Fitting a nanobody to the strands of a bacterial nucleoside phosphorylase

A binding site made mostly of beta strands poses a mixed chemical problem. Aromatic rings that favor burial lie beside hydroxyls, charges and backbone groups that need hydrogen bonds, so a binder has to cover the former without stranding the latter. Here the target is a bacterial pyrimidine/purine nucleoside phosphorylase, and the binder is a nanobody. All structures and outcomes below are computer predictions, with nothing measured at the bench.

Target sequence: MIAVNQYFEGKVKSMSFENSQGQVTSGVMDVGEYTFSTTKNELMQVICGELSVKLAGQDSYSSYPSGTEFTVAANAEFEVSVKQQTAYLCFYR

Starting nanobody: QVKLEESGGGLVQAGGSLRLSCAASGSTRSLDAMGWFRQAPGKEREFVADISIRGGRTYYADSVKGRFTIYRDNYKNTVYLQMNSLKPEDTAVYYCNAANIRGDLNYWGQGTQVTVSS

Predicted starting complex, target first:
């Protein structure tokens, strides 16, 4: 019923589902550097750990520790630097 | 809206080489990764290798490191898997995968058979 997807030799693993809050992805990123793209607006919540994120149009990375969140515009690219395994939720708007 | 076409499979003797190709067409700008999985009879599908589209970083399963090389031709949206020093345990159907990771969108090819005889 709920599929687990993995990417980059399992460095990113995720599960997607839909509930009253819309489409949601729950995932974990291993230590590494990643570049992602979006198709919809995303709200990213950092649940456990920390993501360093450089959004489109920014010159540098910003830190998002546990309990923080950030948004990414649709049809954009963003970079993520991960220094410890980090759990997140992603809501698609 | 992404279509994947694999080619390059076949029968080869142990120690030999094959090169698999996977061409992506359609809405390919949204892809973050392309790569290969394989499934042997009676086993679960397993990761082989993938490449990050925008960063070019490559990732390999331990069982194929040093023998397989994944690389990409950006102009043709095509990913290749060069398989060297093939072993009978590499026998499987190889599936191309392409993904938009943040959207958790995964596209799969139909598979190409690789058979390595001893």
């Amino acid at each position: 019923m709920i599929a687990v997807n993995q990417y980059f030799e399992g460095k990113v693993k995720s599960m997607s589902f839909e509930n009253s809050q819309g489409q949601v992805t729950s995932g974990v990123m291993d230590v590494g550097e990643y570049t992602f793209s979006t198709t919809k607006n995303e709200l990213m919540q950092v649940i456990c750990g920390e993501l360093s994120v450089k959004l489109a149009g920014q010159d540098s990375y910003s830190s998002y520790p546990s309990g923080t969140e950030f948004t990414v515009a649709a049809n954009a690219e963003f970079e993520v630097s991960v220094k410890q395994q980090t759990a997140y939720l992603c809501f698609y708007r | 809206q992404v279509k994947l076409e694999e080619s390059g499979g076949g029968l080869v003797q142990a120690g030999g080489s094959l090169r698999l190709s996977c061409a992506a067409s359609g809405s390919t700008r949204s892809l973050d990764a392309m790569g290969w999985f394989r499934q042997a009879p009676g086993k679960e599908r397993e990761f082989v290798a993938d490449i990050s589209i925008r960063g070019g970083r490559t990732y390999y399963a331990d069982s194929v490191k040093g023998r397989f090389t994944i690389y990409r031709d950006n102009y043709k949206n095509t990913v290749y898997l060069q398989m060297n020093s093939l072993k009978p345990e590499d026998t499987a159907v190889y599936y191309c995968n392409a993904a938009n990771i943040r959207g958790d969108l995964n596209y799969w090819g139909q598979g190409t058979q690789v058979t390595v005889s001893s």

Residues are numbered sequentially along each chain, without an antibody numbering scheme. Each round mutates the reference, meaning the best design so far, and is compared with it.

Round 1 changes the binder's Tyr59 to Phe. This CDR2 tyrosine rests against the target's Phe8 and Lys11. The mutation is predicted to impair binding, and the model cannot place the variant reliably. Only a hydroxyl has been removed, which suggests that it matters, although the tyrosine's contacts do not show why.

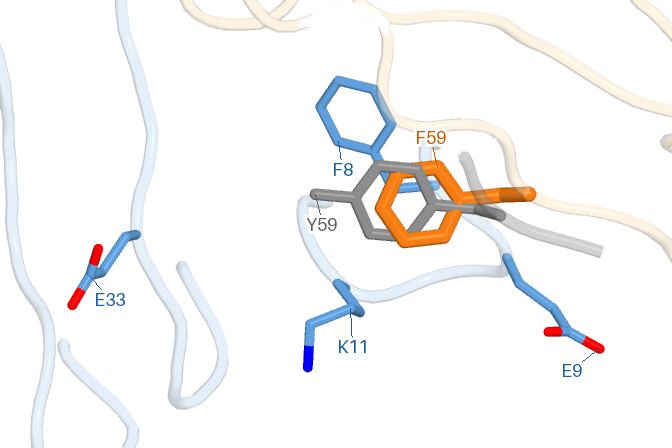
Tyr59 to Phe near target Phe8, Glu9 and Lys11, with the old side chain gray, the new one orange and target residues blue. These views use one predicted model apiece and draw its polar contacts as dashes; only those that persist from model to model count as bonds in the text.

Round 2 combines Tyr59 to Asn with Gly103 to Leu in CDR3, where the glycine only grazes target Gln23 and Tyr92. Predicted affinity is lower, and the binding geometry is uncertain. Losing the ring beside Phe8 could be responsible, as could new bulk in CDR3.

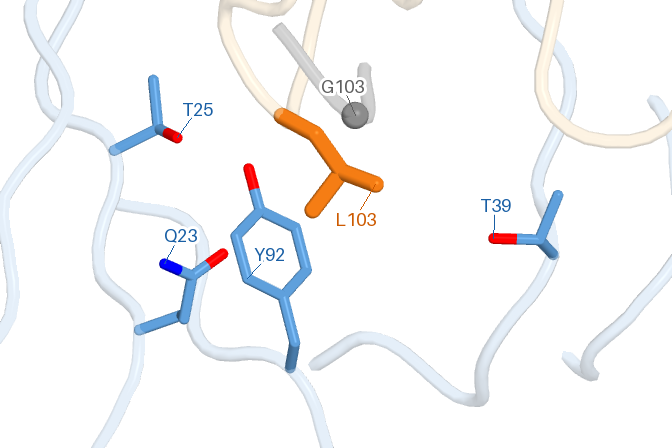
Gly103 to Leu, with target Gln23, Thr25, Thr39 and Tyr92.

Round 3 tries Tyr59 to Thr alone, again replacing the partner of target Phe8 and Lys11. It comes out behind in the prediction, without a dependable pose. Threonine has a hydroxyl but little reach. Since neither a bare ring nor a short polar group substitutes, the site may need the whole tyrosine.

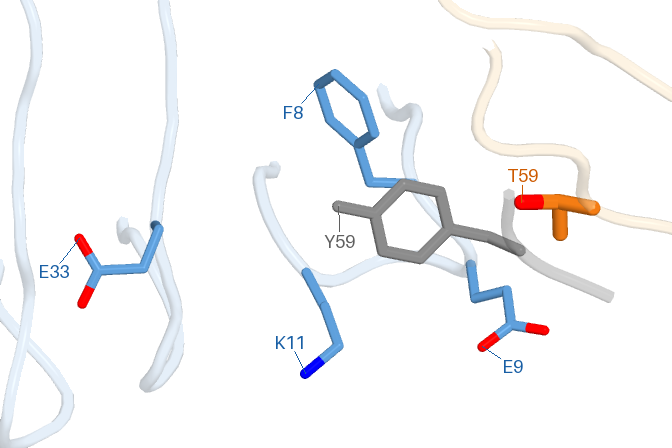
Tyr59 to Thr, with target Phe8, Glu9 and Lys11.

Round 4 makes Asp32 to Asn in CDR1 and Asp104 to Met in CDR3. Asp32 touches target Phe36 and hydrogen bonds to the side chain and backbone of Ser37, while Asp104 bonds to target Asn5, Tyr7 and Ser16. Together the mutations are predicted to impair binding, and no trustworthy complex emerges. Methionine is poorly equipped to replace those polar bonds, though the change at 32 may also contribute. The starting design remains the reference.

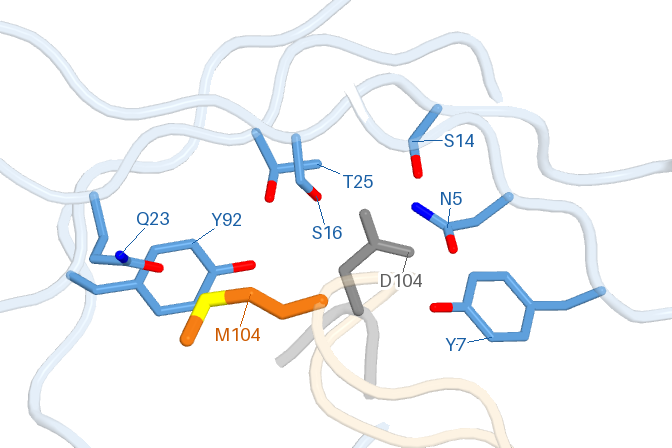
Asp104 to Met, with target Asn5, Tyr7, Ser14 and Ser16.

Round 5 changes Arg102 to Pro in CDR3. The arginine lies against target Phe36 and Phe78, forms a salt bridge with Glu42, and bonds through its backbone to Tyr92. Predicted affinity is much higher, and this becomes the reference. Proline keeps both phenylalanine contacts while giving up the salt bridge and the backbone bond. Elsewhere, binder Ile101 reaches target Val12, the Gly103 backbone bonds to target Thr25, and framework Phe37 meets target Gln6. A compact nonpolar ring probably suits this aromatic patch, and it may also hold the loop in a favorable shape.

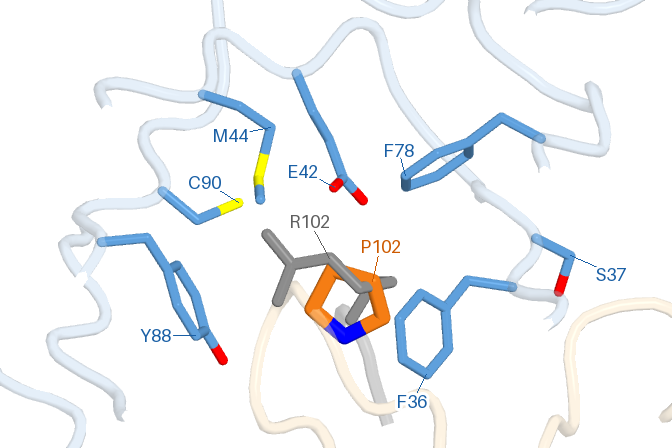
Arg102 to Pro, with target Phe36, Glu42 and Phe78.

Round 6 makes Asn106 to Val, at a CDR3 residue that touches and hydrogen bonds to target Tyr7. Predicted binding is about the same, so the reference stands. Valine only brushes Asn5 and Tyr7. Binder Pro102 picks up target Tyr88, while Ile101 loses target Val12 and Asp104 loses its bond to the backbone of target Ser16. Either these shifts cancel or the asparagine's bond is worth little.

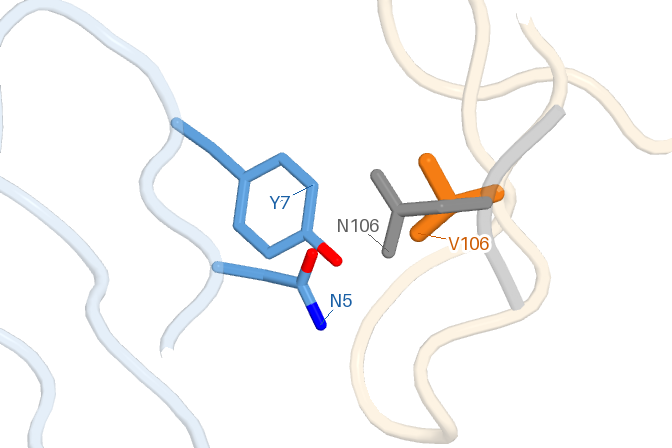
Asn106 to Val, with target Asn5 and Tyr7.

Round 7 pairs Tyr59 to Leu with Asp104 to Tyr. Tyr59 still covers target Phe8 and Lys11, and Asp104 now bonds to target Asn5, Tyr7, Ser14 and Ser16 and touches Thr25. The variant falls far behind in the prediction and cannot be positioned with confidence. A large ring may not fit the polar cluster around 104, but replacing Tyr59 is already costly by itself.

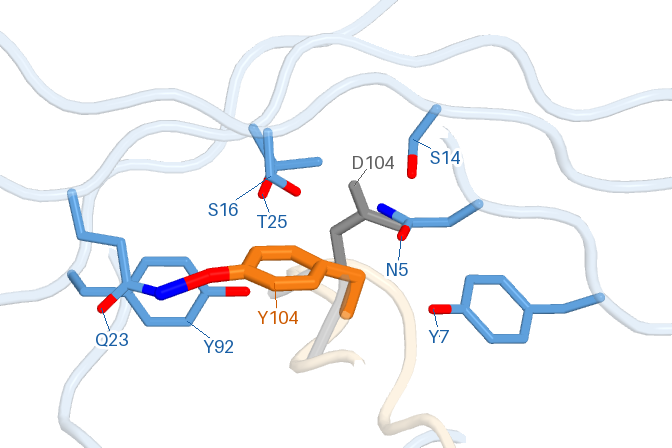
Asp104 to Tyr, with target Asn5, Tyr7, Ser14, Ser16 and Thr25.

Round 8 makes Gly103 to Glu and Leu105 to Ile, both in CDR3. The glycine's backbone bonds to target Thr25 and Tyr92, and the leucine leans on Tyr92. The pair is predicted to improve binding and is carried forward. Glu103 hydrogen bonds to target Thr39 and to the backbone of Thr39 and Lys40, and lies against Tyr92, which Ile105 leaves for a faint contact with Tyr7. Binder Pro102 gains a backbone bond to Tyr92, while the contacts of Ile101 with target Val12 and of Asp104 with Ser14 loosen. Anchoring to the target loop plausibly outweighs the nearby like charge of target Glu42, though neither mutation is tested alone.

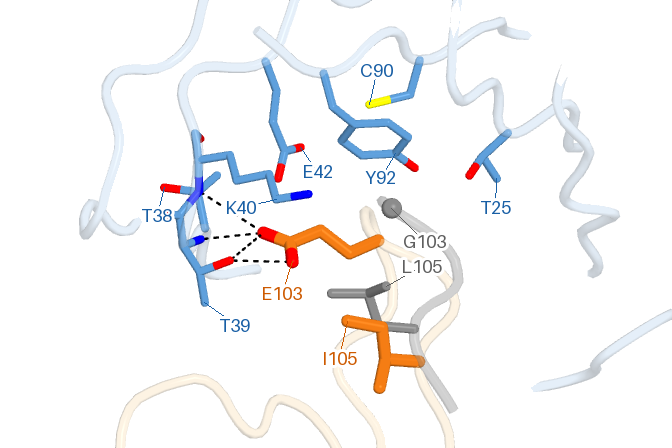
Gly103 to Glu and Leu105 to Ile, with target Thr39, Lys40, Glu42 and Tyr92.

Round 9 tries Asn100 to Glu and Asp104 to Asn in CDR3. Asn100 bonds to the backbone of target Ser37, and Asp104 sits in its polar cluster. The prediction is essentially level, and neither change is kept. Glu100 merely skims target Thr39, and binder Glu103 loses some of its hold on Thr39 and Lys40. Asn104 still bonds to Asn5, Tyr7, Ser14 and Ser16, though not to the Ser16 backbone, suggesting that the cluster can do without a negative charge.

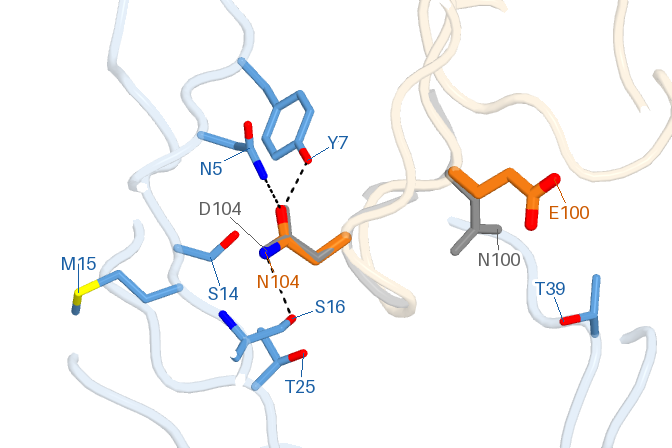
Asp104 to Asn and Asn100 to Glu, with target Asn5, Tyr7, Ser14, Ser16 and Thr39.

Round 10 changes Ser30 to Val in CDR1 and Ser52 to Asn in CDR2. The backbone of Ser30 bonds to target Ser37, and Ser52 touches target Phe8. Predicted affinity drops sharply. Yet both contacts survive, and Val30 adds one with target Thr39, so the contacts do not explain the loss.

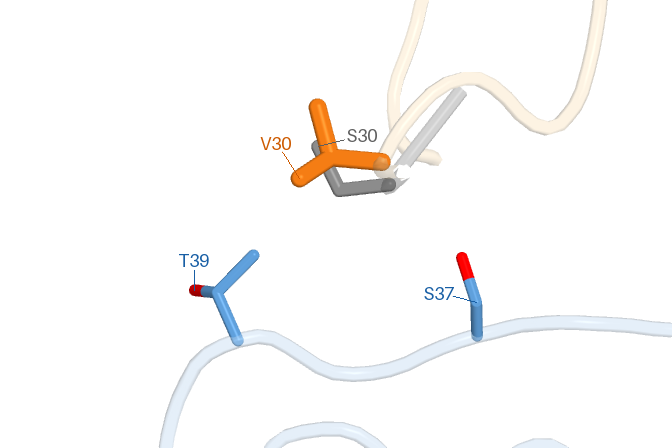
Ser30 to Val, with target Ser37 and Thr39.

Round 11 makes Ile101 to Leu and Asn106 to Leu. Ile101 nestles among target Tyr7, Phe8 and Phe36, while Asn106 bonds to Tyr7. This is predicted to impair binding severely, leaving the pose unresolved. Because 106 tolerated valine, suspicion falls on 101, where isoleucine's branching may fit the rings better. The larger leucine at 106 could also be at fault.

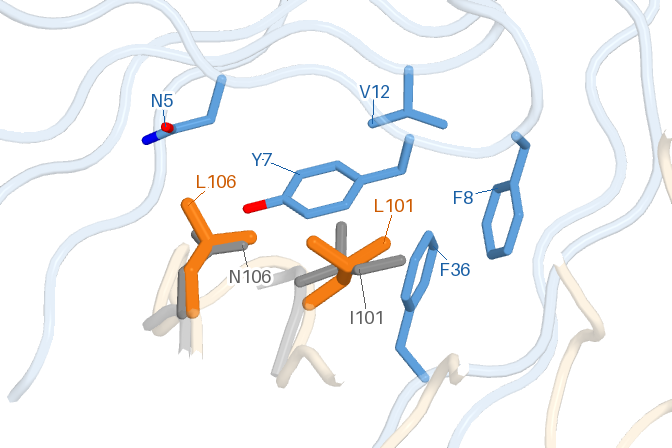
Ile101 to Leu and Asn106 to Leu, with target Tyr7, Phe8 and Phe36.

Round 12 combines Gly55 to Ser in CDR2 with Asp104 to Asn. The glycine has no lasting contact with the target, whereas the aspartate bonds to target Asn5, Tyr7, Ser14 and Ser16. The variant comes out ahead in the prediction and becomes the reference. Asn104 keeps those partners but fits less closely, Ser55 stays clear of the target, and framework Lys65 forms a salt bridge with target Glu9. Asn104 also appeared in a neutral pair, so the gain may involve an indirect effect of Ser55, but the credit cannot be divided.

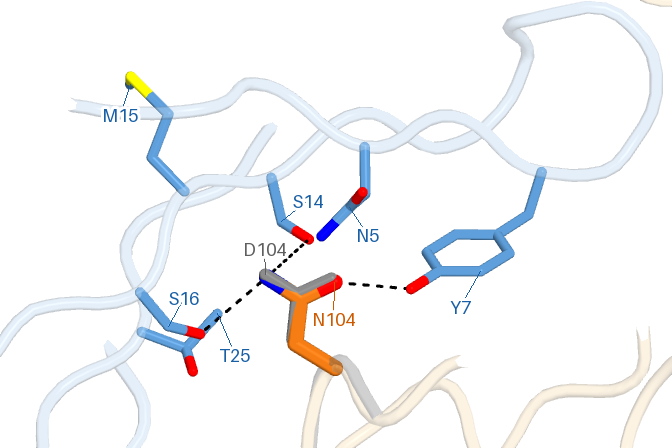
Asp104 to Asn, with target Asn5, Tyr7, Ser14 and Ser16.

Round 13 makes Arg29 to Phe in CDR1 and Asn100 to Glu. Arg29 has only a glancing contact with target Ser37, whose backbone bonds to Asn100. Predicted affinity is higher, and both mutations join the reference. Phe29 finds no consistent partner, and Glu100 just reaches target Thr39. Binder Glu103 shifts toward target Thr38, losing its bond to Lys40 and its close fit against Thr39, and binder Ser30 releases Ser37. These contacts offer no clear reason for the gain.

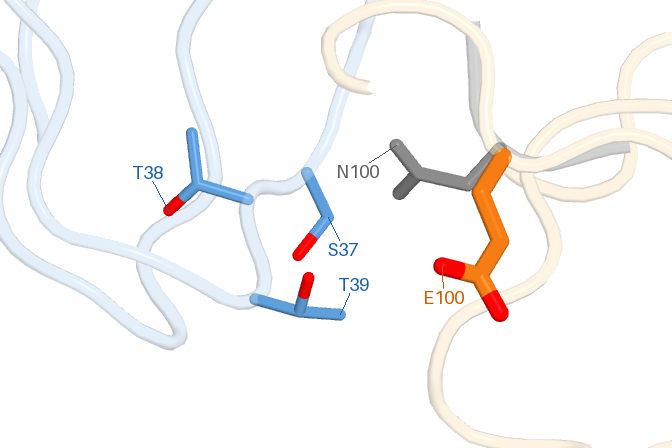
Asn100 to Glu, with target Ser37, Thr38 and Thr39.

Round 14 tries Ser55 to Tyr and Pro102 to Leu. The serine is free of the target, while the proline meets target Phe36 and Phe78 and bonds through its backbone to Tyr92. The prediction puts this variant behind. Leu102 retains those contacts and Tyr55 reaches target Glu33, but binder Phe37 loses target Gln6. Proline may supply a loop shape that leucine cannot, although Tyr55 could share the blame.

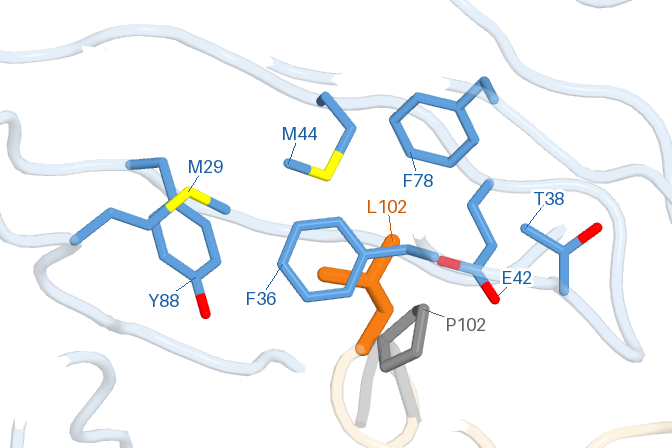
Pro102 to Leu, with target Phe36, Glu42 and Phe78.

Round 15 makes Asp32 to Gly and Ser52 to Ala. Asp32 bonds to the backbone of target Ser37, and Ser52 sits against target Phe8. Predicted affinity is much lower, with no reliable placement of the binder. Both mutations strip away a polar group, and either loss could unsettle its loop.

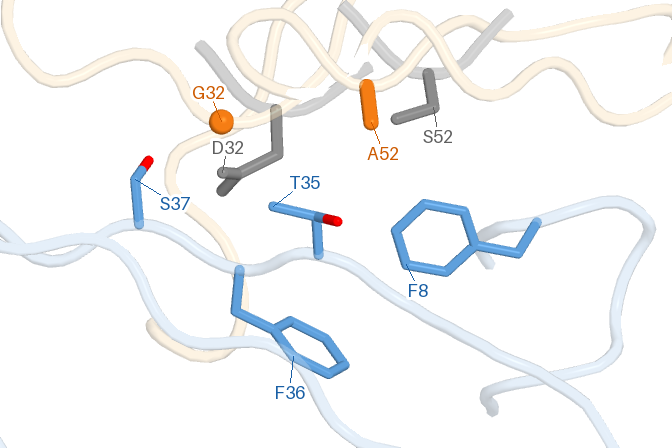
Asp32 to Gly and Ser52 to Ala, with target Phe8, Phe36 and Ser37.

Round 16 changes Pro102 to Arg and Glu103 to Gly, the starting residues at both positions. The proline contacts target Phe36 and Phe78, and the glutamate bonds to target Thr39 and touches Thr38 and Tyr92. The reversal is predicted to impair binding greatly. Arg102 recovers its salt bridge with Glu42, but Gly103 holds nothing steadily, binder Asn104 loses its bond to target Asn5, and binder Phe37 leaves target Gln6. As in round 5, the salt bridge seems to be worth less than a well-seated loop.

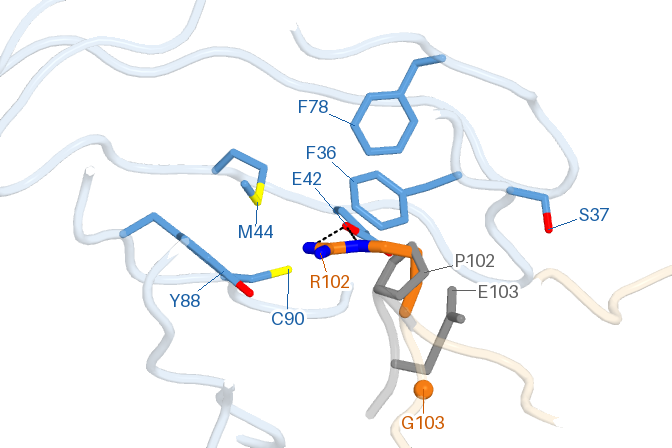
Pro102 to Arg and Glu103 to Gly, with target Phe36, Glu42 and Phe78.

Round 17 makes Pro102 to Phe alone, at the spot facing target Phe36 and Phe78. It comes out far behind in the prediction. The new ring keeps those partners and adds Met29, Glu42 and Met44, while binder Phe37 loses target Gln6 and Asn104 loses target Thr25. The framework contact with Gln6 disappears with leucine, arginine and phenylalanine alike, suggesting that proline's size or rigidity helps seat the whole nanobody.

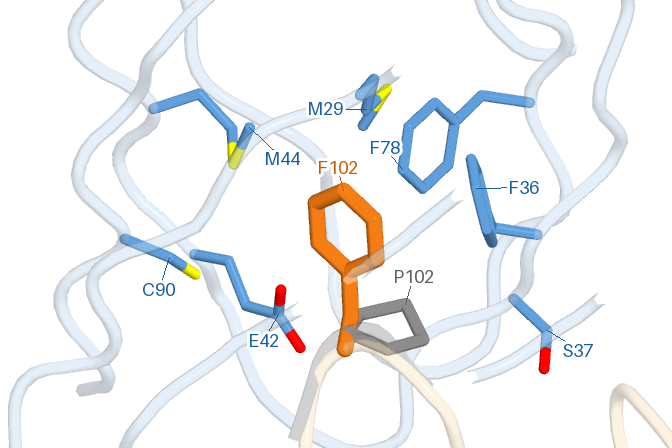
Pro102 to Phe, with target Met29, Phe36, Glu42, Met44 and Phe78.

Round 18 pairs Ser52 to Gly with Tyr59 to Arg. Both old residues touch target Phe8, and the tyrosine also meets Lys11. Predicted affinity falls steeply, and the model settles on no convincing pose. The pair probably dismantles the surface that cradles Phe8, and arginine would also bring positive charge near Lys11.

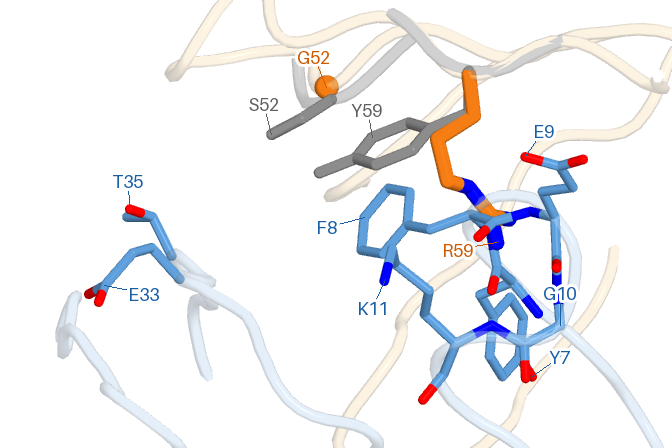
Tyr59 to Arg and Ser52 to Gly, laid onto the reference's pose, with target Phe8, Glu9 and Lys11.

The best design overall is the one from round 13, which has a confidently modelled interface and is predicted to bind far better than the start. It carries Arg29 to Phe, Gly55 to Ser, Asn100 to Glu, Arg102 to Pro, Gly103 to Glu, Asp104 to Asn and Leu105 to Ile.

Final nanobody: QVKLEESGGGLVQAGGSLRLSCAASGSTFSLDAMGWFRQAPGKEREFVADISIRSGRTYYADSVKGRFTIYRDNYKNTVYLQMNSLKPEDTAVYYCNAAEIPENINYWGQGTQVTVSS

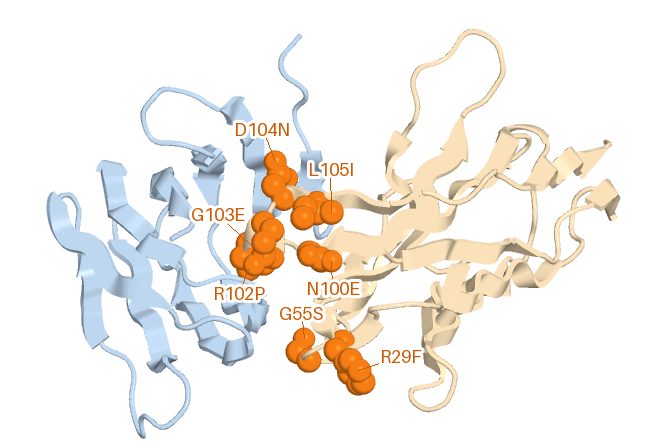
The whole final complex, with the target pale blue, the binder pale orange and side chains that differ from the start as orange spheres.

For this target, the predictions favor a close fit around the aromatic residues, bordered by hydrogen bonds. Target Phe8 is held by binder Ala33, Asp50, Ser52 and Tyr59, and Ile101 bridges it to target Tyr7 and Phe36. Against target Phe36 and Phe78, the clearest preference is proline at binder position 102. Beside it, the predictions favor Glu103 reaching the target's Thr39 loop and a short polar residue, Asn or Asp, at 104 for target Asn5, Tyr7, Ser14 and Ser16. Position 106 tolerates valine as well as asparagine.

The predictions argue against replacing Tyr59 or placing a large side chain at 102, even one that adds contacts or a salt bridge. They also discourage bulky residues at 104 and changes to Asp32, Ser52 or Ile101, although that evidence comes only from paired mutations.